Student: The target is a LON peptidase substrate-binding domain-containing protein from Pseudoalteromonas.

Target sequence: MIRALFPLPIFLLPGGVTRLRIFEPRYLSMVKHVLKNNCGFVLCVYQKDTIHNVPKRGAYVNIVDFNQDESGQLLIDVVAECLVNIEEVWVDADNLRQGRVARIESPLWNIDENNDEGIDEHLREALKRVHAANPELSALYPSKQYSDPVWVASRWLEILPVSIKQKENTLHLQHFEQIRDFLHTLINPN

Starting binder: MSILDVFKDDKDDEGFREMKRVVERMKRLAKSGDLDEFGKAFEEFIRLANEYLERKGFPRIFAR

Predicted structure:
Amino acid sequence: MIRALFPLPIFLLPGGVTRLRIFEPRYLSMVKHVLKNNCGFVLCVYQKDTIHNVPKRGAYVNIVDFNQDESGQLLIDVVAECLVNIEEVWVDADNLRQGRVARIESPLWNIDENNDEGIDEHLREALKRVHAANPELSALYPSKQYSDPVWVASRWLEILPVSIKQKENTLHLQHFEQIRDFLHTLINPN
Amino acid sequence: MSILDVFKDDKDDEGFREMKRVVERMKRLAKSGDLDEFGKAFEEFIRLANEYLERKGFPRIFAR
């Protein structure tokens, strides 16, 4: 599928939410086109050493809400539906990045039935503490899926102070316990 | 953090260094389990990141 690409210095996983201030005419036009066609666009991590600053992977996002800031600039809330592979990139006549993208349909990490302590109580309760201490972050998630271990791990990866390379490397892990173990190297839930 | 990786060539910028100090504090807070202070530090990081991004011509993230 062909979708607009928006490189930003933000790492987003499925179920992840962010709010963007849109002020540039090309991005205002992108938002209008996305709404008219009832489709999404791709958020991807800005990459300096690639053509058009676009990486090989991104998050396919849908606009779920609109607001205005104090100066009347457009605010959009976006939610990531899935990851995509970015296979081809160009710039259109409006100077907007476009790409041929393919949905990644596989789960981020598989939960093994024989090792199904997939819900990590410590990571879940620790994330609740972080949300309680940061009301603005918490407000992005009106429905908090704390019972979903993949949702919990994804929210941690989005906020943890690790390199983008380390975050990307987690997407090559096949089994959920590997992500759980990685997160425990960084977080003491007690 | 993605911002520090994306803009690593700007390591002498004071805003970049402030973000790096908060990120190092966040690492320590996560490791020690002081999650209330981790949540507050993340809020401070977002504020610094948005000031930095605006100066570099990027949209603000987690905008309010």

All structures and outcomes here are computed predictions, not assay results.

In the first trial, would F38L make the binder worse or better at binding?

Tutor: Far worse, by prediction. F38, in the binder's third helix, rests against target V130, W156, I159 and P161. Leucine reaches only the first two, so this hydrophobic patch probably needs the broad ring. The starting design remains the running best.

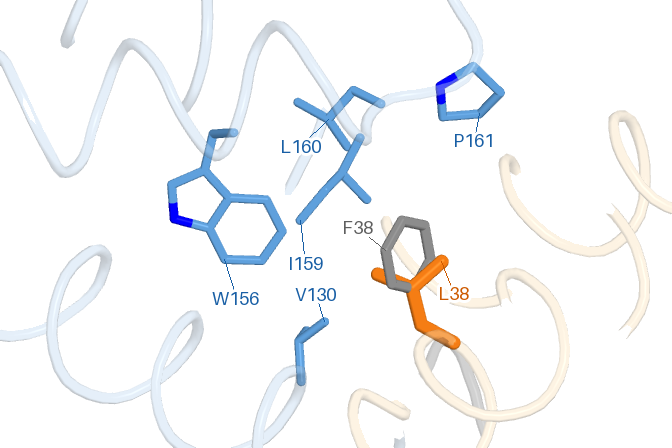
Binder replacement F38L near target V130, W156, I159 and P161, with the old side chain gray, the new one orange and target residues blue. These views use one predicted model apiece and draw its polar contacts as dashes; the text goes by what most predictions agree on, which may be fewer bonds.

Student: With R64S, how would the binder fare against the running best?

Tutor: Likely on par. The binder's last residue lies against target E136 either way. Serine removes a positive charge near target R19, but that brings no evident gain, and arginine stays.

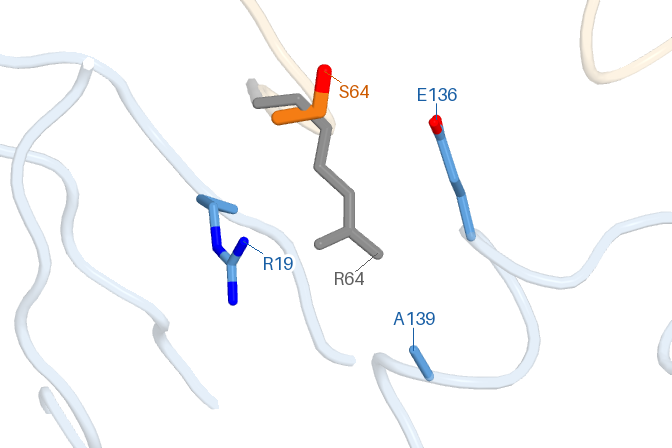
Binder replacement R64S with target R19 and E136.

Student: Is F58L likely to harm binding?

Tutor: Yes, it is predicted to be harmful. F58, in the binder's closing loop, sits against target P9 and Y46, and aromatic rings pair well with both proline and tyrosine. Leucine loses both and only grazes target F23, which may explain the drop in this design.

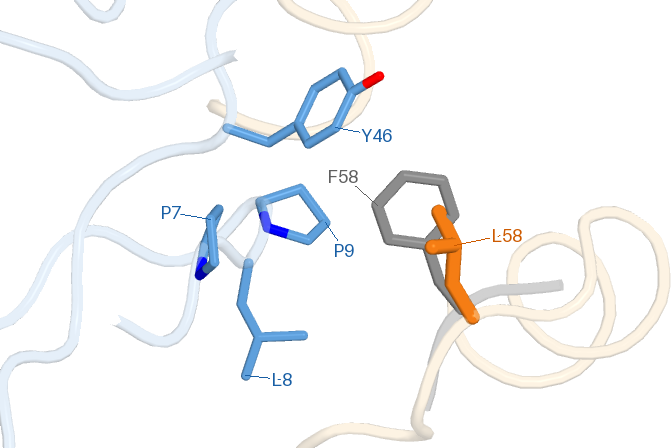
Binder replacement F58L with target P9 and Y46.

Student: Is L35W with R60Q predicted to improve on the running best?

Tutor: No, it is a large step backward. In the third helix, tryptophan keeps leucine's contacts with target A126 and R129 and adds V130, W156 and I187. In the closing loop, glutamine leaves the like-charged target R21 for F6, L8 and Y27. Both sound attractive, but binder M1 loses contacts and binder K31 loses a backbone hydrogen bond. The bulkier ring may disturb the fit, though neither replacement can be blamed separately.

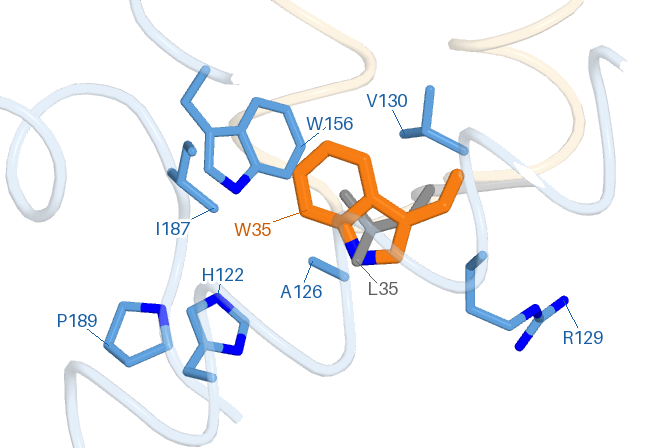
Binder replacement L35W with target A126, R129, V130, W156 and I187.

Student: Would I3V leave the binder binding any differently?

Tutor: Yes, more strongly in the prediction. This first-helix position touches target P9 with either side chain, and valine is just one carbon smaller. The contacts do not explain the gain. I3V joins the running best.

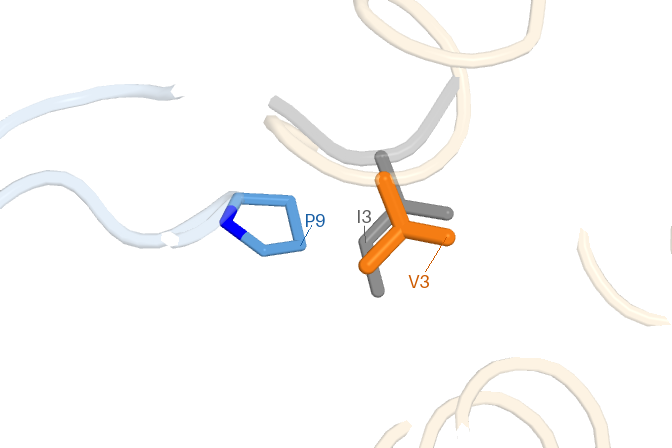
Binder replacement I3V with target P9.

Student: Does M1L make the binder stickier?

Tutor: No, it is predicted to be less sticky. Binder M1 nestles against target I159 and P161 and forms a backbone hydrogen bond with V162. Leucine keeps the packing and adds target L160, but the bond disappears, as does binder S2's contact with target I10. Flexible, unbranched methionine may let the start of the chain settle better.

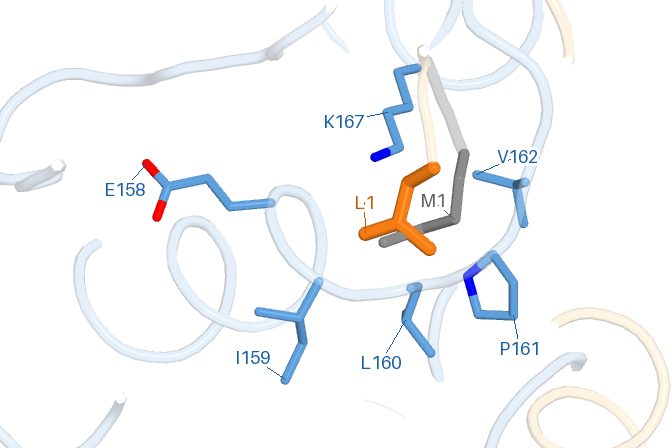
Binder replacement M1L with target I159, L160, P161 and V162.

Student: Would F7I together with K31Q make binding worse or better?

Tutor: Far worse, according to the prediction. In the running best, first-helix F7 touches target P9, and second-helix K31 hydrogen-bonds to the backbone of target T185. The variant cannot be placed on the target with confidence, so I can neither describe its contacts nor say which replacement is responsible.

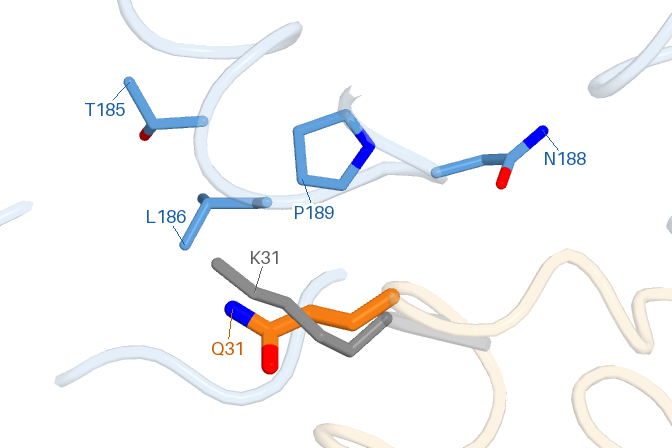
Binder replacement K31Q with target T185, L186 and N188.

Student: How would a binder carrying F62Y fare?

Tutor: Likely better than the running best. This closing-loop residue keeps its packing with target I10, T18 and L140 and its backbone hydrogen bond with R19, while gaining a backbone hydrogen bond to T18. Tyrosine preserves the ring and adds a hydroxyl, which plausibly suits a hydrophobic site bordered by polar groups. F62Y is carried forward.

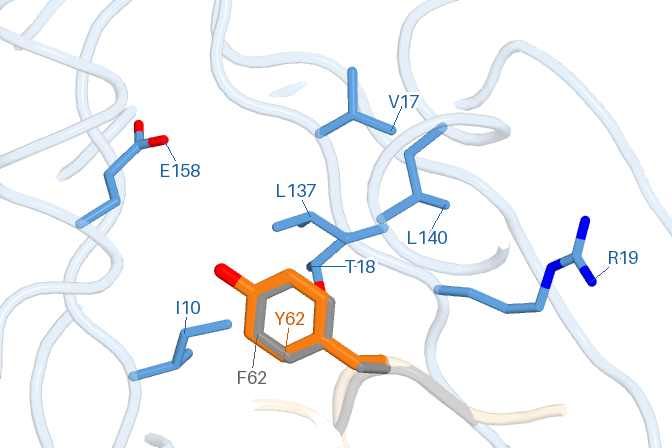
Binder replacement F62Y with target I10, T18, R19 and L140.

Student: Is L53Y likely to be harmful?

Tutor: Yes, the prediction is for weaker binding. Third-helix L53 touches target P9, and tyrosine does too, adding a hydrogen bond to its backbone. But binder S2 loses target P9 and I164, and binder M1 loses target P161. The larger ring may crowd the binder's first residues, costing more than the bond earns.

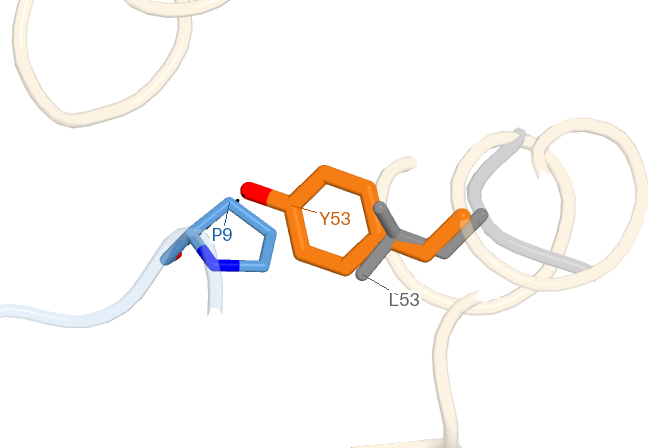
Binder replacement L53Y with target P9.

Student: Is S2A with K31A predicted to be an improvement?

Tutor: Yes, an improvement. First-helix A2 keeps serine's contacts with target P9, I10 and I164, nonpolar neighbors that should suit a methyl group. A31 gives up the hydrogen bond to target T185 but retains the backbone bond with L186. Elsewhere, binder E43 gains a hydrogen bond to target N134. The credit cannot be divided, and both replacements enter the running best.

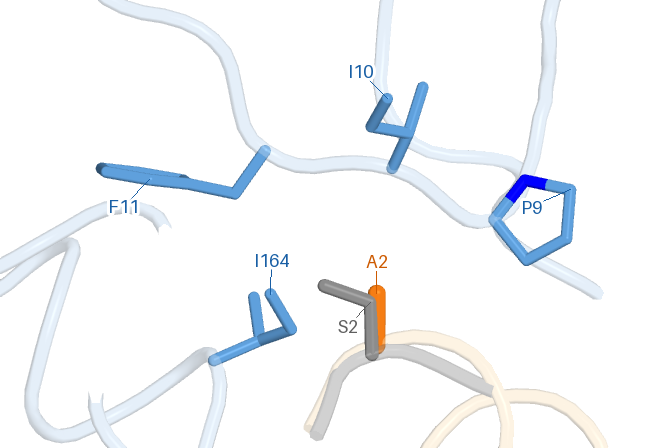
Binder replacement S2A with target P9, I10 and I164.

Student: Would V6A change how the binder binds?

Tutor: No, predicted binding is essentially the same. First-helix V6 touches target P9 and Y46, while alanine keeps only Y46. This particular contact with the proline seems dispensable, though valine is retained.

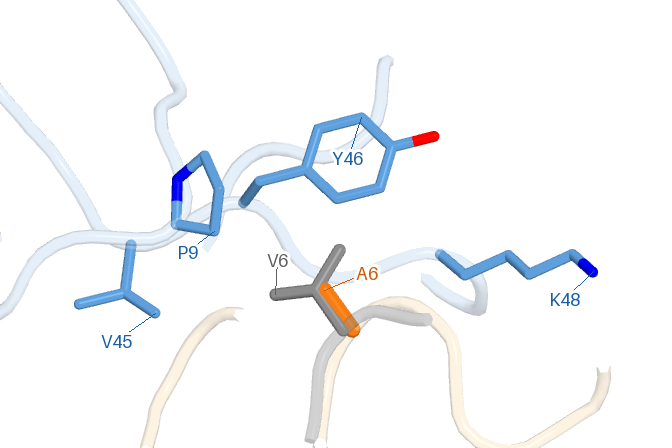
Binder replacement V6A with target P9 and Y46.

Student: Do E43A and F58L together make the binder stickier?

Tutor: No, it is predicted to be about equally sticky. Third-helix A43 loses the hydrogen bond to target N134 and the contact with E136, and L58 has no lasting hold on the target. Meanwhile, binder D9 gains a salt bridge with target K48, and binder I61 reaches target P9.

Student: But F58L was harmful earlier.

Tutor: Yes, alone and in the starting design. The new contacts might compensate, or removing a negative charge near target E136 might help. The running best has also changed since then, so the cause is unresolved. Neither replacement is kept.

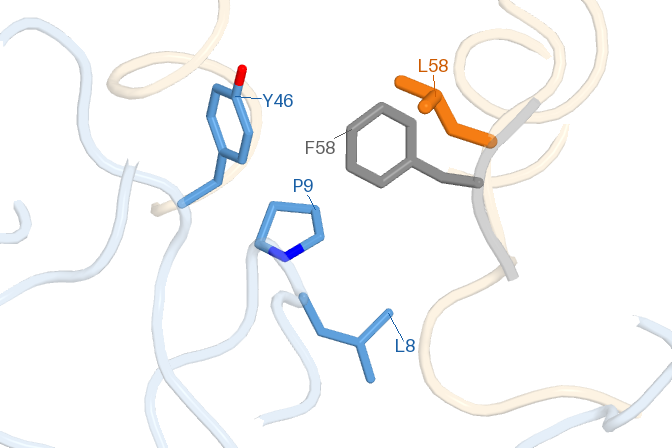
Binder replacement F58L with target L8, P9 and Y46.

Student: Would R64Y make binding worse or better?

Tutor: Worse, in the prediction. Binder R64 lies against target E136, whereas tyrosine only brushes E136 and L137. Binder E43 also loses its hydrogen bond to target N134 and ends up near the like-charged E136. Since serine was tolerated earlier, the ring's bulk is a likelier problem than the missing charge.

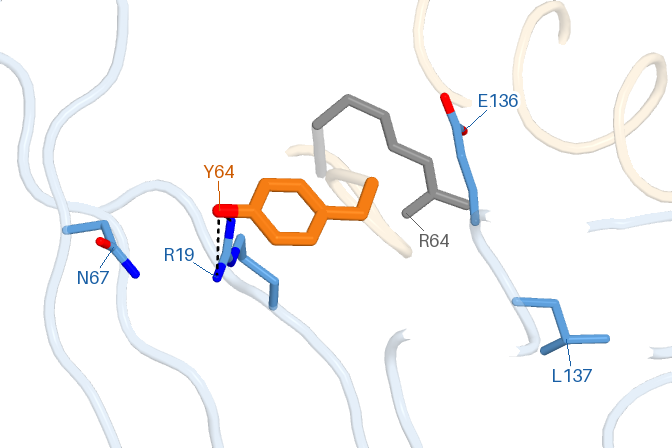
Binder replacement R64Y with target R19, E136 and L137.

Student: How would the binder fare with F7L and F58Y?

Tutor: Likely worse than the running best. Binder position 7 trades target P9 and K48 for Y46, and position 58 keeps target Y46 but also loses P9. Two rings leaving that proline could explain the decline, though their separate effects are unknown.

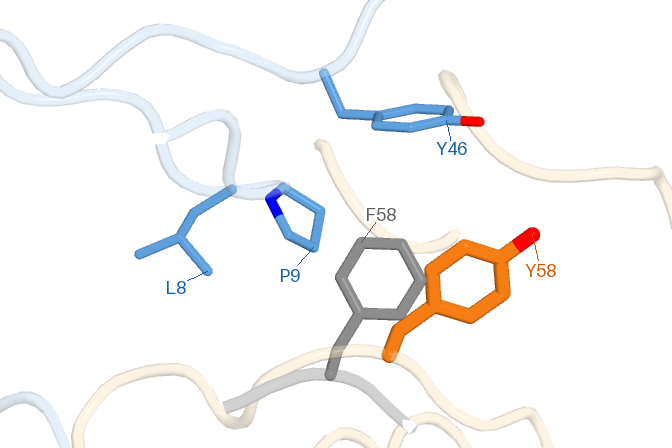
Binder replacement F58Y with target L8, P9 and Y46.

Student: Is F7R with E54W likely to harm binding?

Tutor: Yes, it is predicted to be very harmful. Binder R7 loses target P9 and only skims Y46 and K48, where its charge may repel the lysine. In the third helix, W54 gives up glutamate's salt bridge with target R21 and hardly reaches F23. Either could matter, although that bridge also vanished with E43A and F58L at no net cost.

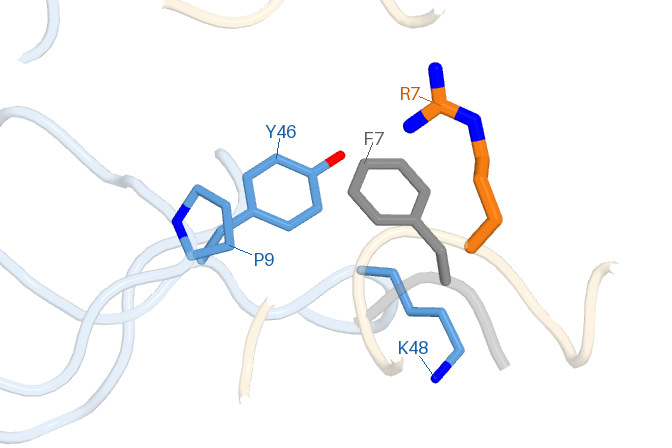
Binder replacement F7R with target P9, Y46 and K48.

Student: Is K40A predicted to improve on the running best?

Tutor: No, it is a step backward. This third-helix position only grazes target A133 as either residue, so direct contact explains little. Binder E43 loses its hold on target N134, however. Lysine may help position that glutamate from one helical turn away.

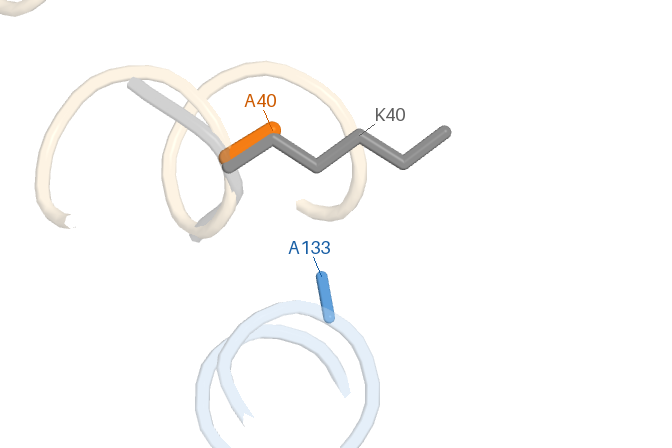
Binder replacement K40A with target A133.

Student: Which design is best overall?

Tutor: The one carrying S2A, I3V, K31A and F62Y. It is predicted to bind far better than the start, with a confidently modelled interface.

Final binder: MAVLDVFKDDKDDEGFREMKRVVERMKRLAASGDLDEFGKAFEEFIRLANEYLERKGFPRIYAR

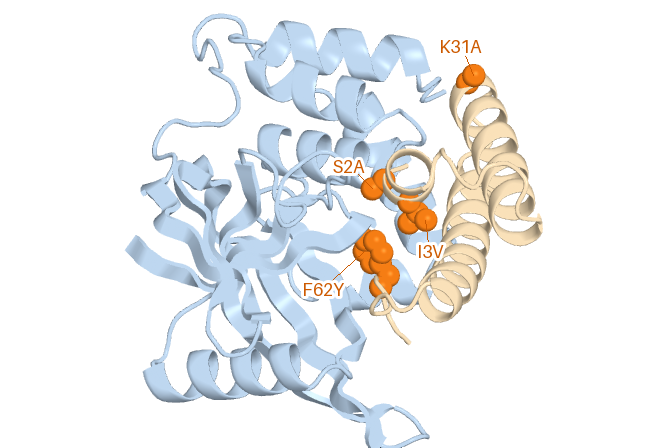
The whole final complex, with the target pale blue, the binder pale orange and side chains that differ from the start as orange spheres.

Student: What does this target want from a binder?

Tutor: The predictions favor nonpolar side chains of the appropriate size in two areas. Around target W156, I159 and P161, they favor the ring of binder F38, with methionine at position 1. Around target P9, they favor compact A2 and V3, leucine at 53, and probably phenylalanine at 7 and 58. However, position 7 only ever changes alongside another, and the need for F58 depends on context.

They also favor binder Y62, which combines packing with hydrogen bonding along target T18 and R19, and keeping binder K40 despite its slight contact. Binder positions 6 and 31 can be alanine, and 64 can be serine.

They weigh against shrinking binder F38 and against bulky rings at 53, 64 and possibly 35. An extra contact or hydrogen bond can still come with weaker predicted binding when others are lost elsewhere.